Scientist: The target is the bacterial ATP-dependent Clp protease adapter protein ClpS: MPNHRLSSTDVRPAEVVDSGTDVAPDTDRPWIVLVWNDPINLMSYVTLVLQKLFGYSLEKATELMLDVHNKGRAVVSSGTREHAEFDVYRLHEHGLWATMQREDT

The starting nanobody, numbered sequentially rather than by an antibody scheme, is: QVQLQESGGGLVQSGGSLRLSCAASRNIPSLLSMGWYRQAPGNQRELVASINRRGRRLYVDSVKGRFTISRDIAENTVYLQMNSLNPEDTAVYYCKGGEEVEFQFIDYWGKGTQVTVSS

Here is the predicted structure of the unmutated complex.
């Protein structure tokens, strides 16, 4: 398996703040979980973690990992605020750089 | 085998502070993260704070601004500074470490240290 590190990019998480000015309930716009490119992580490792935590096929996990590698980030899950918080915690514990934000629609 | 040893728990009055320490018995070369969980009687064990191998810190909302996690890499030790304690922080605090070796994920847990906050 290729043992390549993620690309060295300057893409950084934008600060994402739920301002509380949204009139619509949170249930109409789910929270998304983003994994960001972090050059310390191997491509194969990122793929492994996505399969472990989210049950993705190898093909889907590879697609998401390549988005992280090539585009600097990937959306790896979505759901309620509490679901997204749990996903961020698990990704963090596995050494990935993850954030969450409301989906802009 | 890695052993995690917590210390620094005890009884403290509301508004007080404690500093927890967790020492690993050896260096963990493939360390992913270290952190703190807590469990009050009748509750599930919950995440409190963690620090990953990049040094990024994560806190649950209920402790943000009051608790600070830090790490001494040379001593294989992680700390939890707990300020402005209240009775709801009363729990057994467990240290957790995790690593990955050749696609195998291994978690280590300490035995726990009691923190009791009196009103």
């Amino acid at each position: 398996m290729p043992n390549h590190r993620l690309s060295s990019t300057d893409v950084r998480p934008a600060e994402v703040v739920d301002s509380g000015t949204d009139v619509a309930p949170d249930t109409d716009r789910p929270w998304i979980v983003l994994v960001w490119n972090d050059p310390i992580n191997l491509m194969s490792y990122v793929t492994l973690v996505l399969q472990k935590l989210f049950g993705y096929s190898l093909e889907k996990a590879t697609e998401l990992m390549l988005d992280v590698h090539n585009k600097g980030r990937a959306v790896v899950s979505s759901g309620t605020r509490e679901h997204a918080e749990f996903d961020v915690y698990r990704l963090h514990e596995h050494g990935l750089w993850a954030t969450m934000q409301r989906e802009d629609t | 085998q890695v052993q995690l040893q917590e210390s620094g728990g005890g009884l403290v009055q509301s508004g007080g502070s404690l500093r927890l320490s967790c020492a690993a018995s050896r260096n963990i070369p493939s360390l992913l993260s270290m952190g703190w969980y807590r469990q009050a009687p009748g509750n599930q064990r919950e995440l409190v704070a963690s620090i990953n191998r990049r040094g990024r810190r994560l806190y649950v909302d209920s402790v943000k601004g009051r608790f600070t996690i830090s790490r001494d890499i040379a001593e294989n030790t992680v700390y939890l500074q707990m300020n402005s304690l209240n009775p709801e922080d009363t729990a057994v605090y467990y240290c957790k470490g995790g690593e990955e070796v050749e696609f195998q994920f291994i978690d280590y847990w300490g035995k726990g240290t009691q923190v009791t906050v009196s009103s």

Colleague: Every structure and binding outcome here is a computational prediction, not an experimental measurement.

Scientist: Suppose the nanobody takes Lys96Asn in CDR3. What happens to binding?

Colleague: The starting design has no reliable pose, so Lys96 has no known partner. Predicted binding decreases, and the start remains our baseline. Asparagine is shorter and uncharged, but the variant can't be placed reliably either, so contacts don't explain the drop.

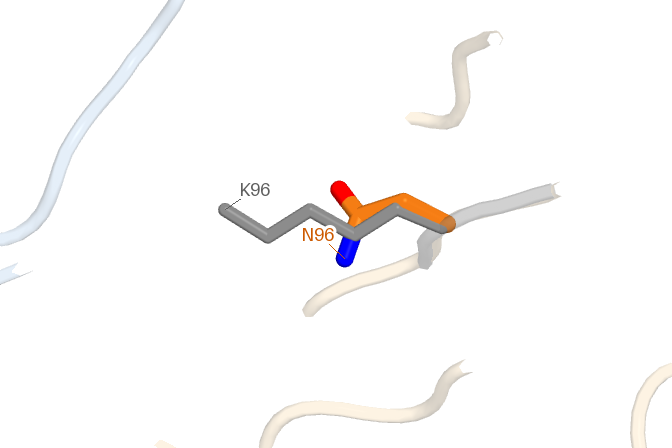
Lys96Asn, with the old binder laid onto the new pose, shows the old side chain in gray and the new in orange; target residues, blue in close-ups, are too distant to appear. These views use one predicted model apiece and draw its polar contacts as dashes; some don't hold up in repeat predictions, and the text doesn't count them.

Scientist: Could Leu32Ile, in CDR1, weaken the interaction?

Colleague: Leu32's contacts are uncertain, but yes, it's predicted to weaken it, so leucine stays. Isoleucine moves the branch nearer the backbone, though without a dependable pose I can't say why that matters.

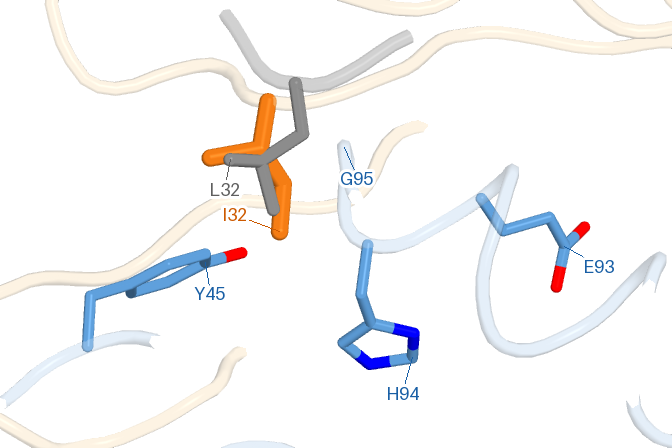
Leu32Ile is shown with target Tyr45, Glu93, His94 and Gly95.

Scientist: Rank Ser33His/Ile51Leu/Leu58Phe against the baseline. Which binds more strongly?

Colleague: Ser33 is in CDR1 and the others in CDR2, all without established contacts. The baseline is predicted to bind more strongly. The variant adds two rings and reshapes an aliphatic side chain, but its pose is unresolved, and no single mutation can be blamed.

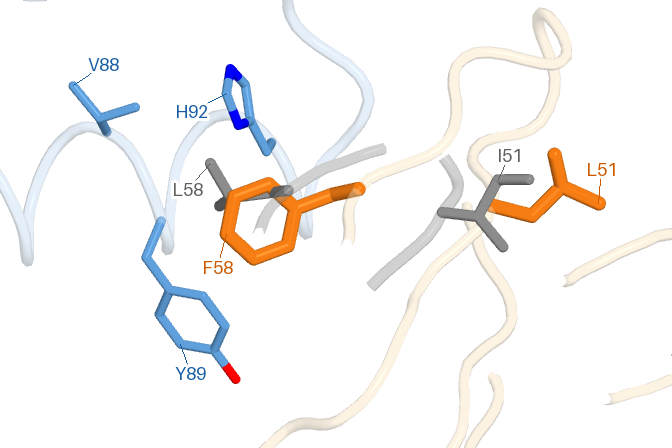
Leu58Phe and Ile51Leu appear with target Val88, Tyr89 and His92.

Scientist: Evaluate Ser33Asn alone: better, worse or equivalent?

Colleague: Again I can't assign the serine a partner. It's a worse binder in the prediction, so we keep serine. Asparagine is still polar but larger; with its placement uncertain too, a size limit is only a guess.

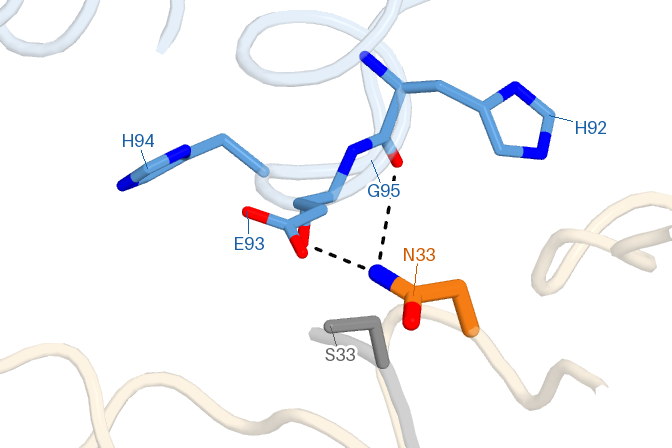
Ser33Asn is drawn with target His92, Glu93, His94 and Gly95.

Scientist: What happens to binding with Leu32Ile/Arg53Ser/Arg56Lys?

Colleague: That combines the earlier CDR1 mutation with changes to two CDR2 arginines, whose partners are also unknown. Computed binding decreases, and the baseline stands. No trustworthy pose emerges. Leu32Ile is unfavorable alone, so this says little about either arginine.

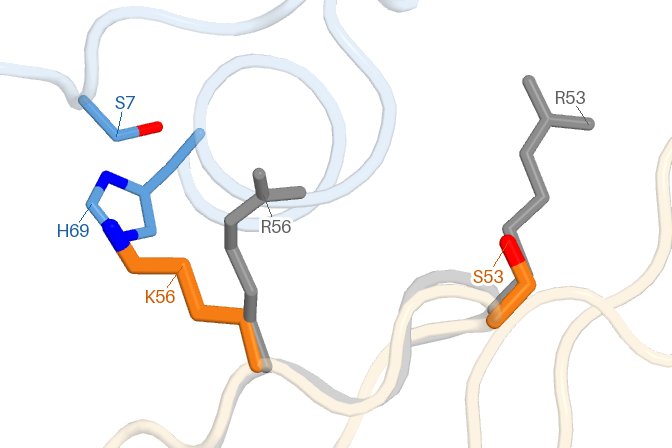
Arg56Lys and Arg53Ser appear with target Ser7 and His69, with the old binder laid onto the new pose.

Scientist: Could Arg56Leu weaken the interaction?

Colleague: Arg56 has no contact I can rely on. Weakening is unlikely; predicted binding strengthens, and this becomes the baseline. The complex now has a credible pose, with Leu56 against target Trp97. A compact hydrophobic side chain probably suits that indole ring better than a long, charged one.

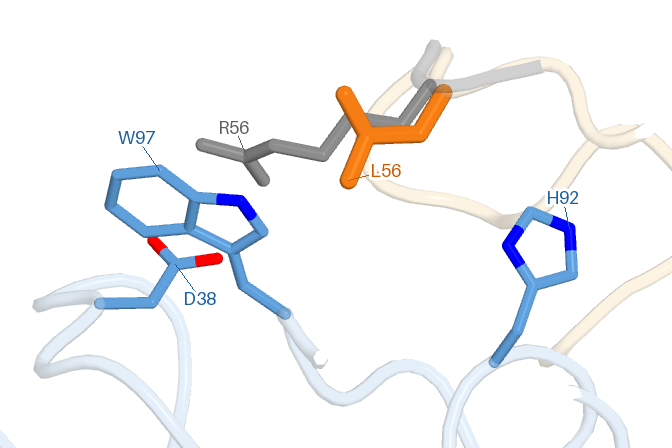
Arg56Leu is shown with target Asp38, His92 and Trp97.

Scientist: Which binds more strongly, Leu32Asn or that baseline?

Colleague: Leu32 now rests against target His94. The baseline is predicted to be far stronger. The variant has no well-defined pose, perhaps because a polar amide is a poor substitute for leucine's nonpolar surface against the ring.

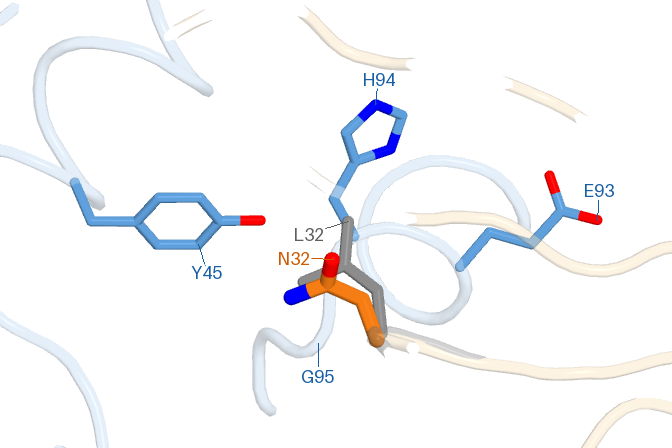
Leu32Asn, laid onto the earlier design's pose, appears with target Tyr45, Glu93, His94 and Gly95.

Scientist: And Leu32Ala: better, worse or equivalent?

Colleague: It trims the same leucine on target His94. The prediction is a far worse binder, again without a reliable pose, so Leu32 stays. Taken with isoleucine and asparagine, this suggests the position needs leucine's reach and shape as well as hydrophobicity.

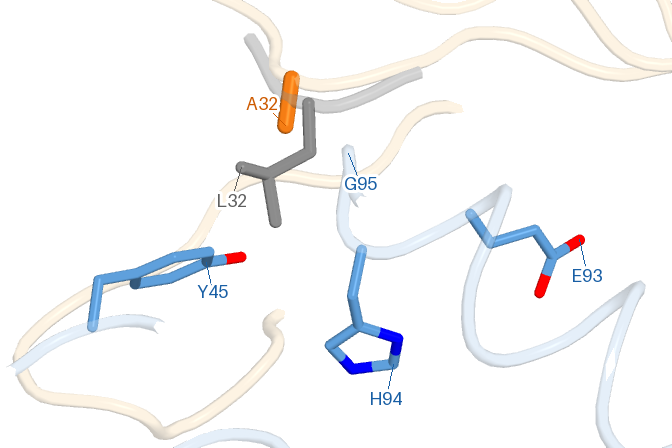
Leu32Ala, overlaid on the earlier design's pose, appears with target Tyr45, Glu93, His94 and Gly95.

Scientist: If Phe105Leu goes into CDR3, what happens to binding?

Colleague: Phe105 lies against target Tyr45, Leu48, Val49, Lys52 and His94, all in helices. Predicted binding falls sharply, so phenylalanine stays. The pose becomes uncertain. Leucine probably can't cover that patch as a broad, flat ring does.

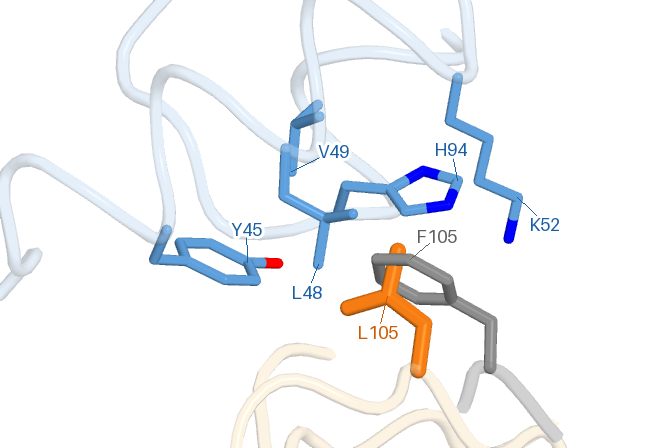
Phe105Leu is drawn with target Tyr45, Leu48, Val49, Lys52 and His94.

Scientist: Could Ser50Trp/Ile51Leu/Phe105Ile weaken the interaction?

Colleague: In CDR2, Ser50 makes hydrogen bonds to target His92, one through backbone, while Ile51 only grazes that histidine. Phe105 covers the helical patch. Yes, binding is expected to weaken greatly, and the baseline holds. The variant can't be placed with confidence. Tryptophan removes a hydroxyl and adds bulk, while position 105 loses its ring; either might hurt, but their effects aren't separated.

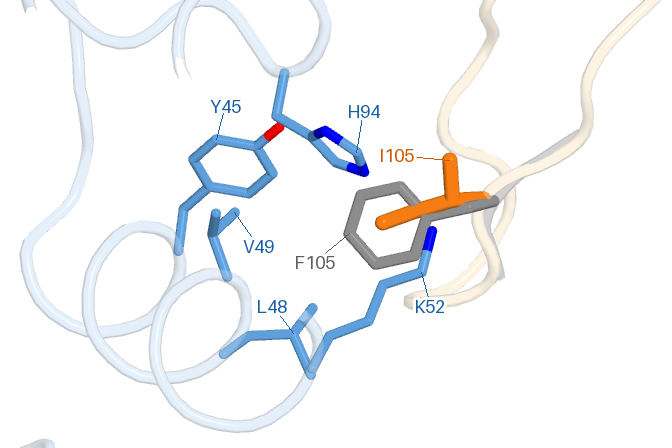
Phe105Ile, laid onto the earlier design's pose, appears with target Tyr45, Leu48, Val49, Lys52 and His94.

Scientist: How does Ser33Asn/Arg53Met/Leu56Met rank against the baseline?

Colleague: Ser33 touches target Glu93 and hydrogen-bonds to its backbone, Arg53 hydrogen-bonds to target Asn41, and Leu56 meets target Trp97. The baseline binds far more strongly in the prediction. The variant has no dependable pose, plausibly because three contact points change together. Ser33Asn is unfavorable alone in the starting design, but its share here is unknown.

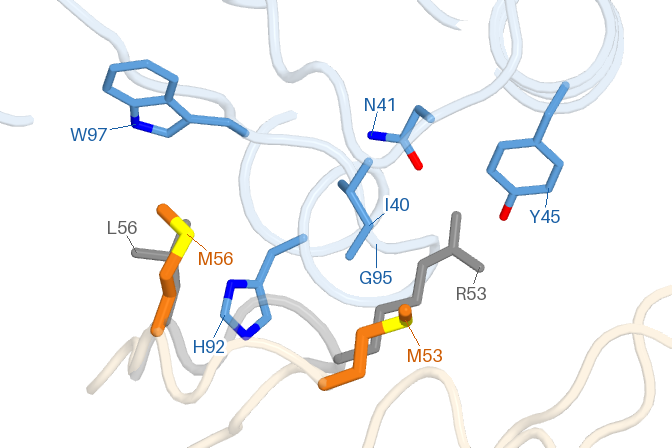
Leu56Met and Arg53Met, overlaid on the earlier design's pose, appear with target Ile40, Asn41, Tyr45, His92, Gly95 and Trp97.

Scientist: Evaluate Gly98Leu in CDR3: better, worse or equivalent?

Colleague: Gly98 has no consistent contact with ClpS. The variant is a better binder by prediction and becomes the baseline. Leu98 settles against target Glu93 and His94, although a hydrogen bond from binder Ser50 to target His92 disappears. Filling space that glycine leaves empty seems to outweigh that loss.

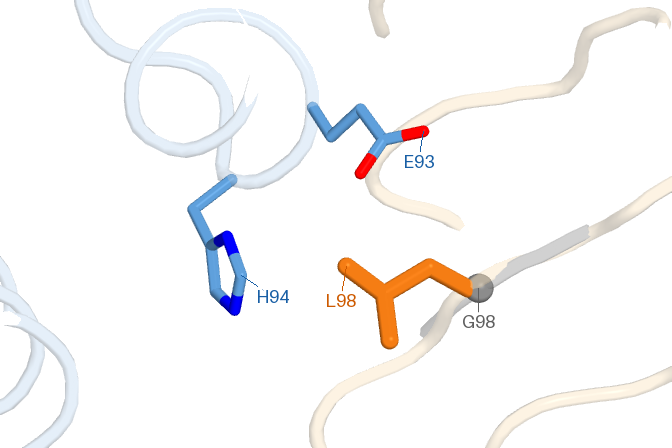
Gly98Leu is shown with target Glu93 and His94.

Scientist: Suppose CDR2 takes Arg57Ile. What happens to binding?

Colleague: Arg57 only brushes target His92. Predicted binding stays about level, so the baseline keeps arginine. Isoleucine makes the same glancing contact, which suggests that neither side chain contributes much.

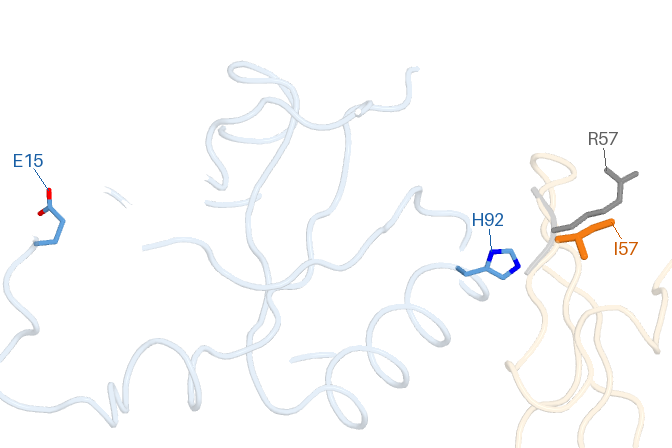
Arg57Ile appears with target Glu15 and His92.

Scientist: Could Gln104Glu, in CDR3, weaken the interaction?

Colleague: Gln104 has no lasting partner on the target. Weakening is unlikely; modelled binding stays similar, and the mutation isn't carried forward. Glutamate finds no steady partner either, which may be why its charge is tolerated. Binder Asn52 gains a hydrogen bond to target His92, without evident benefit.

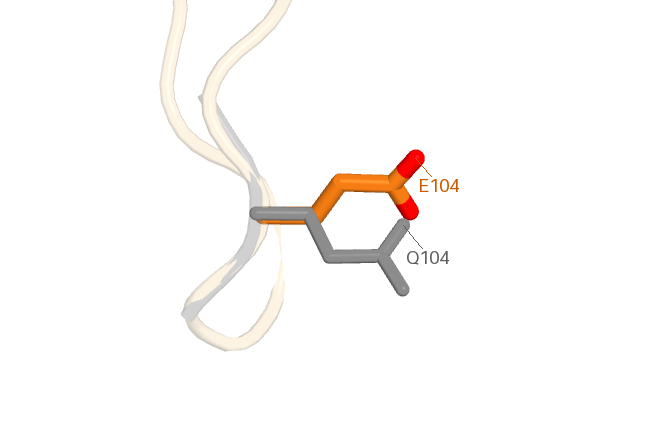
Gln104Glu is shown with no target residue near enough to draw.

Scientist: Rank Arg54Leu/Leu58Ile/Glu100Phe against the baseline. Which is stronger?

Colleague: In CDR2, Arg54 touches target Asp38 and Ile40, forming a salt bridge with the aspartate, and Leu58 meets target Tyr89 and His92. Glu100, in CDR3, lies against target Tyr45. The variant is predicted to be far stronger and becomes the baseline.

Leu54 gives up the salt bridge but keeps both neighbors and adds target Gly95, Leu96 and Trp97. Ile58 has the same partners as before, and Phe100 reaches target Leu48 as well as Tyr45. Binder Ser50 and Asn52 gain hydrogen bonds to target His92, and Asn52 gains another to the backbone of target Leu96. Meanwhile, binder Arg53 loses its bond to target Asn41, and binder Phe103 leaves target Leu48. Broader nonpolar packing and the added hydrogen bonds probably explain the gain, but I can't credit any one mutation.

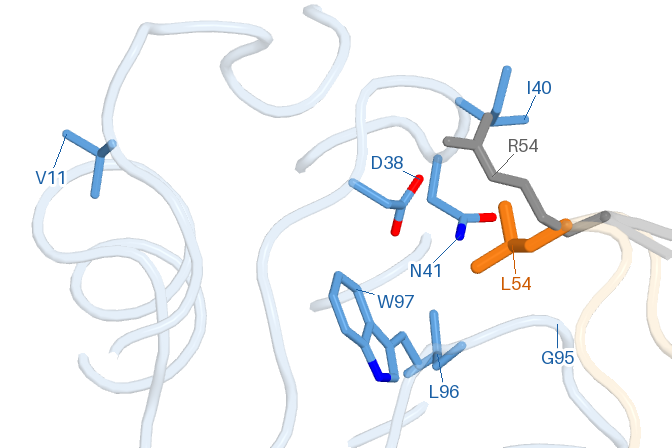
Arg54Leu is drawn with target Val11, Asp38, Ile40, Asn41, Gly95, Leu96 and Trp97.

Scientist: Is Arg53His/Leu56Thr/Phe105Leu better, worse or equivalent?

Colleague: Arg53 now touches target Gly95, Leu56 meets target Trp97, and Phe105 covers target Tyr45, Leu48, Lys52 and His94. It's predicted to be a far worse binder, so the baseline stands.

Neither His53 nor Thr56 holds a steady contact, and Leu105 trades target Tyr45 for Val49. The nanobody shifts, separating its Leu32 from target His94 and its Ser33 from target Glu93. Binder Tyr37 and Phe103 pick up packing against target Glu93 and Ser44, respectively, but binder Lys96 approaches the similarly charged target Lys52. Lost packing and repulsion may both contribute. Only Phe105Leu is also seen alone, where it's strongly unfavorable.

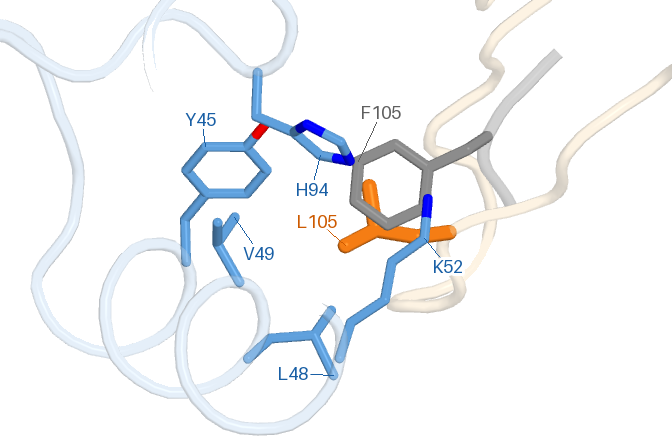
Phe105Leu appears with target Tyr45, Leu48, Val49, Lys52 and His94.

Scientist: Which design is best overall?

Colleague: The one carrying Arg54Leu/Arg56Leu/Leu58Ile/Gly98Leu/Glu100Phe. It has a confidently modelled interface and is predicted to bind far better than the start. Its sequence is: QVQLQESGGGLVQSGGSLRLSCAASRNIPSLLSMGWYRQAPGNQRELVASINRLGLRIYVDSVKGRFTISRDIAENTVYLQMNSLNPEDTAVYYCKGLEFVEFQFIDYWGKGTQVTVSS

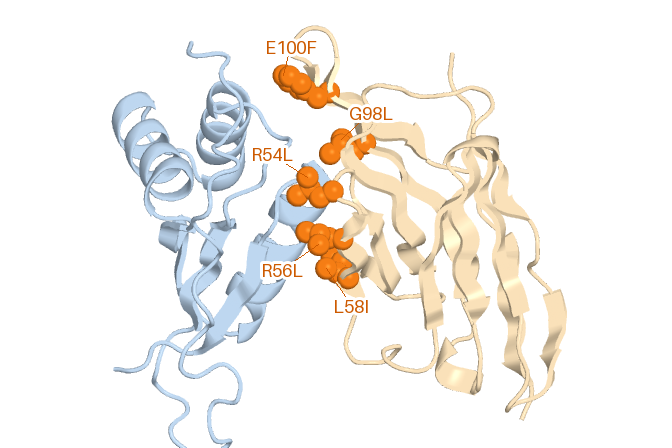
The whole final complex shows the target in pale blue and the binder in pale orange, with side chains that differ from the start as orange spheres.

Scientist: So what does ClpS want from a binder?

Colleague: The predictions favor hydrophobic coverage of two areas. On the target's helices, binder Phe105 and Phe100 cover the patch around Tyr45 and Leu48, while binder Leu32 and Leu98 meet His94. On its loops, binder Leu54 and Leu56 gather around Trp97. Single mutations support the leucines at 32, 56 and 98 and the ring at 105; Leu54, Ile58 and Phe100 are supported only as a group.

The favored design also has small polar side chains for hydrogen bonding: Ser50 and Asn52 to target His92, and Ser33 to the backbone of target Glu93. That glutamate takes a salt bridge from binder Lys96 and a hydrogen bond from framework Tyr37, while target Tyr89 is covered by binder Leu47, Ile58 and Val60.

The predictions argue against reshaping Leu32, making Phe105 aliphatic, enlarging Ser33 or swapping Lys96 for asparagine. The mutations at 57 and 104, which hardly reach the target, are expected to make little difference.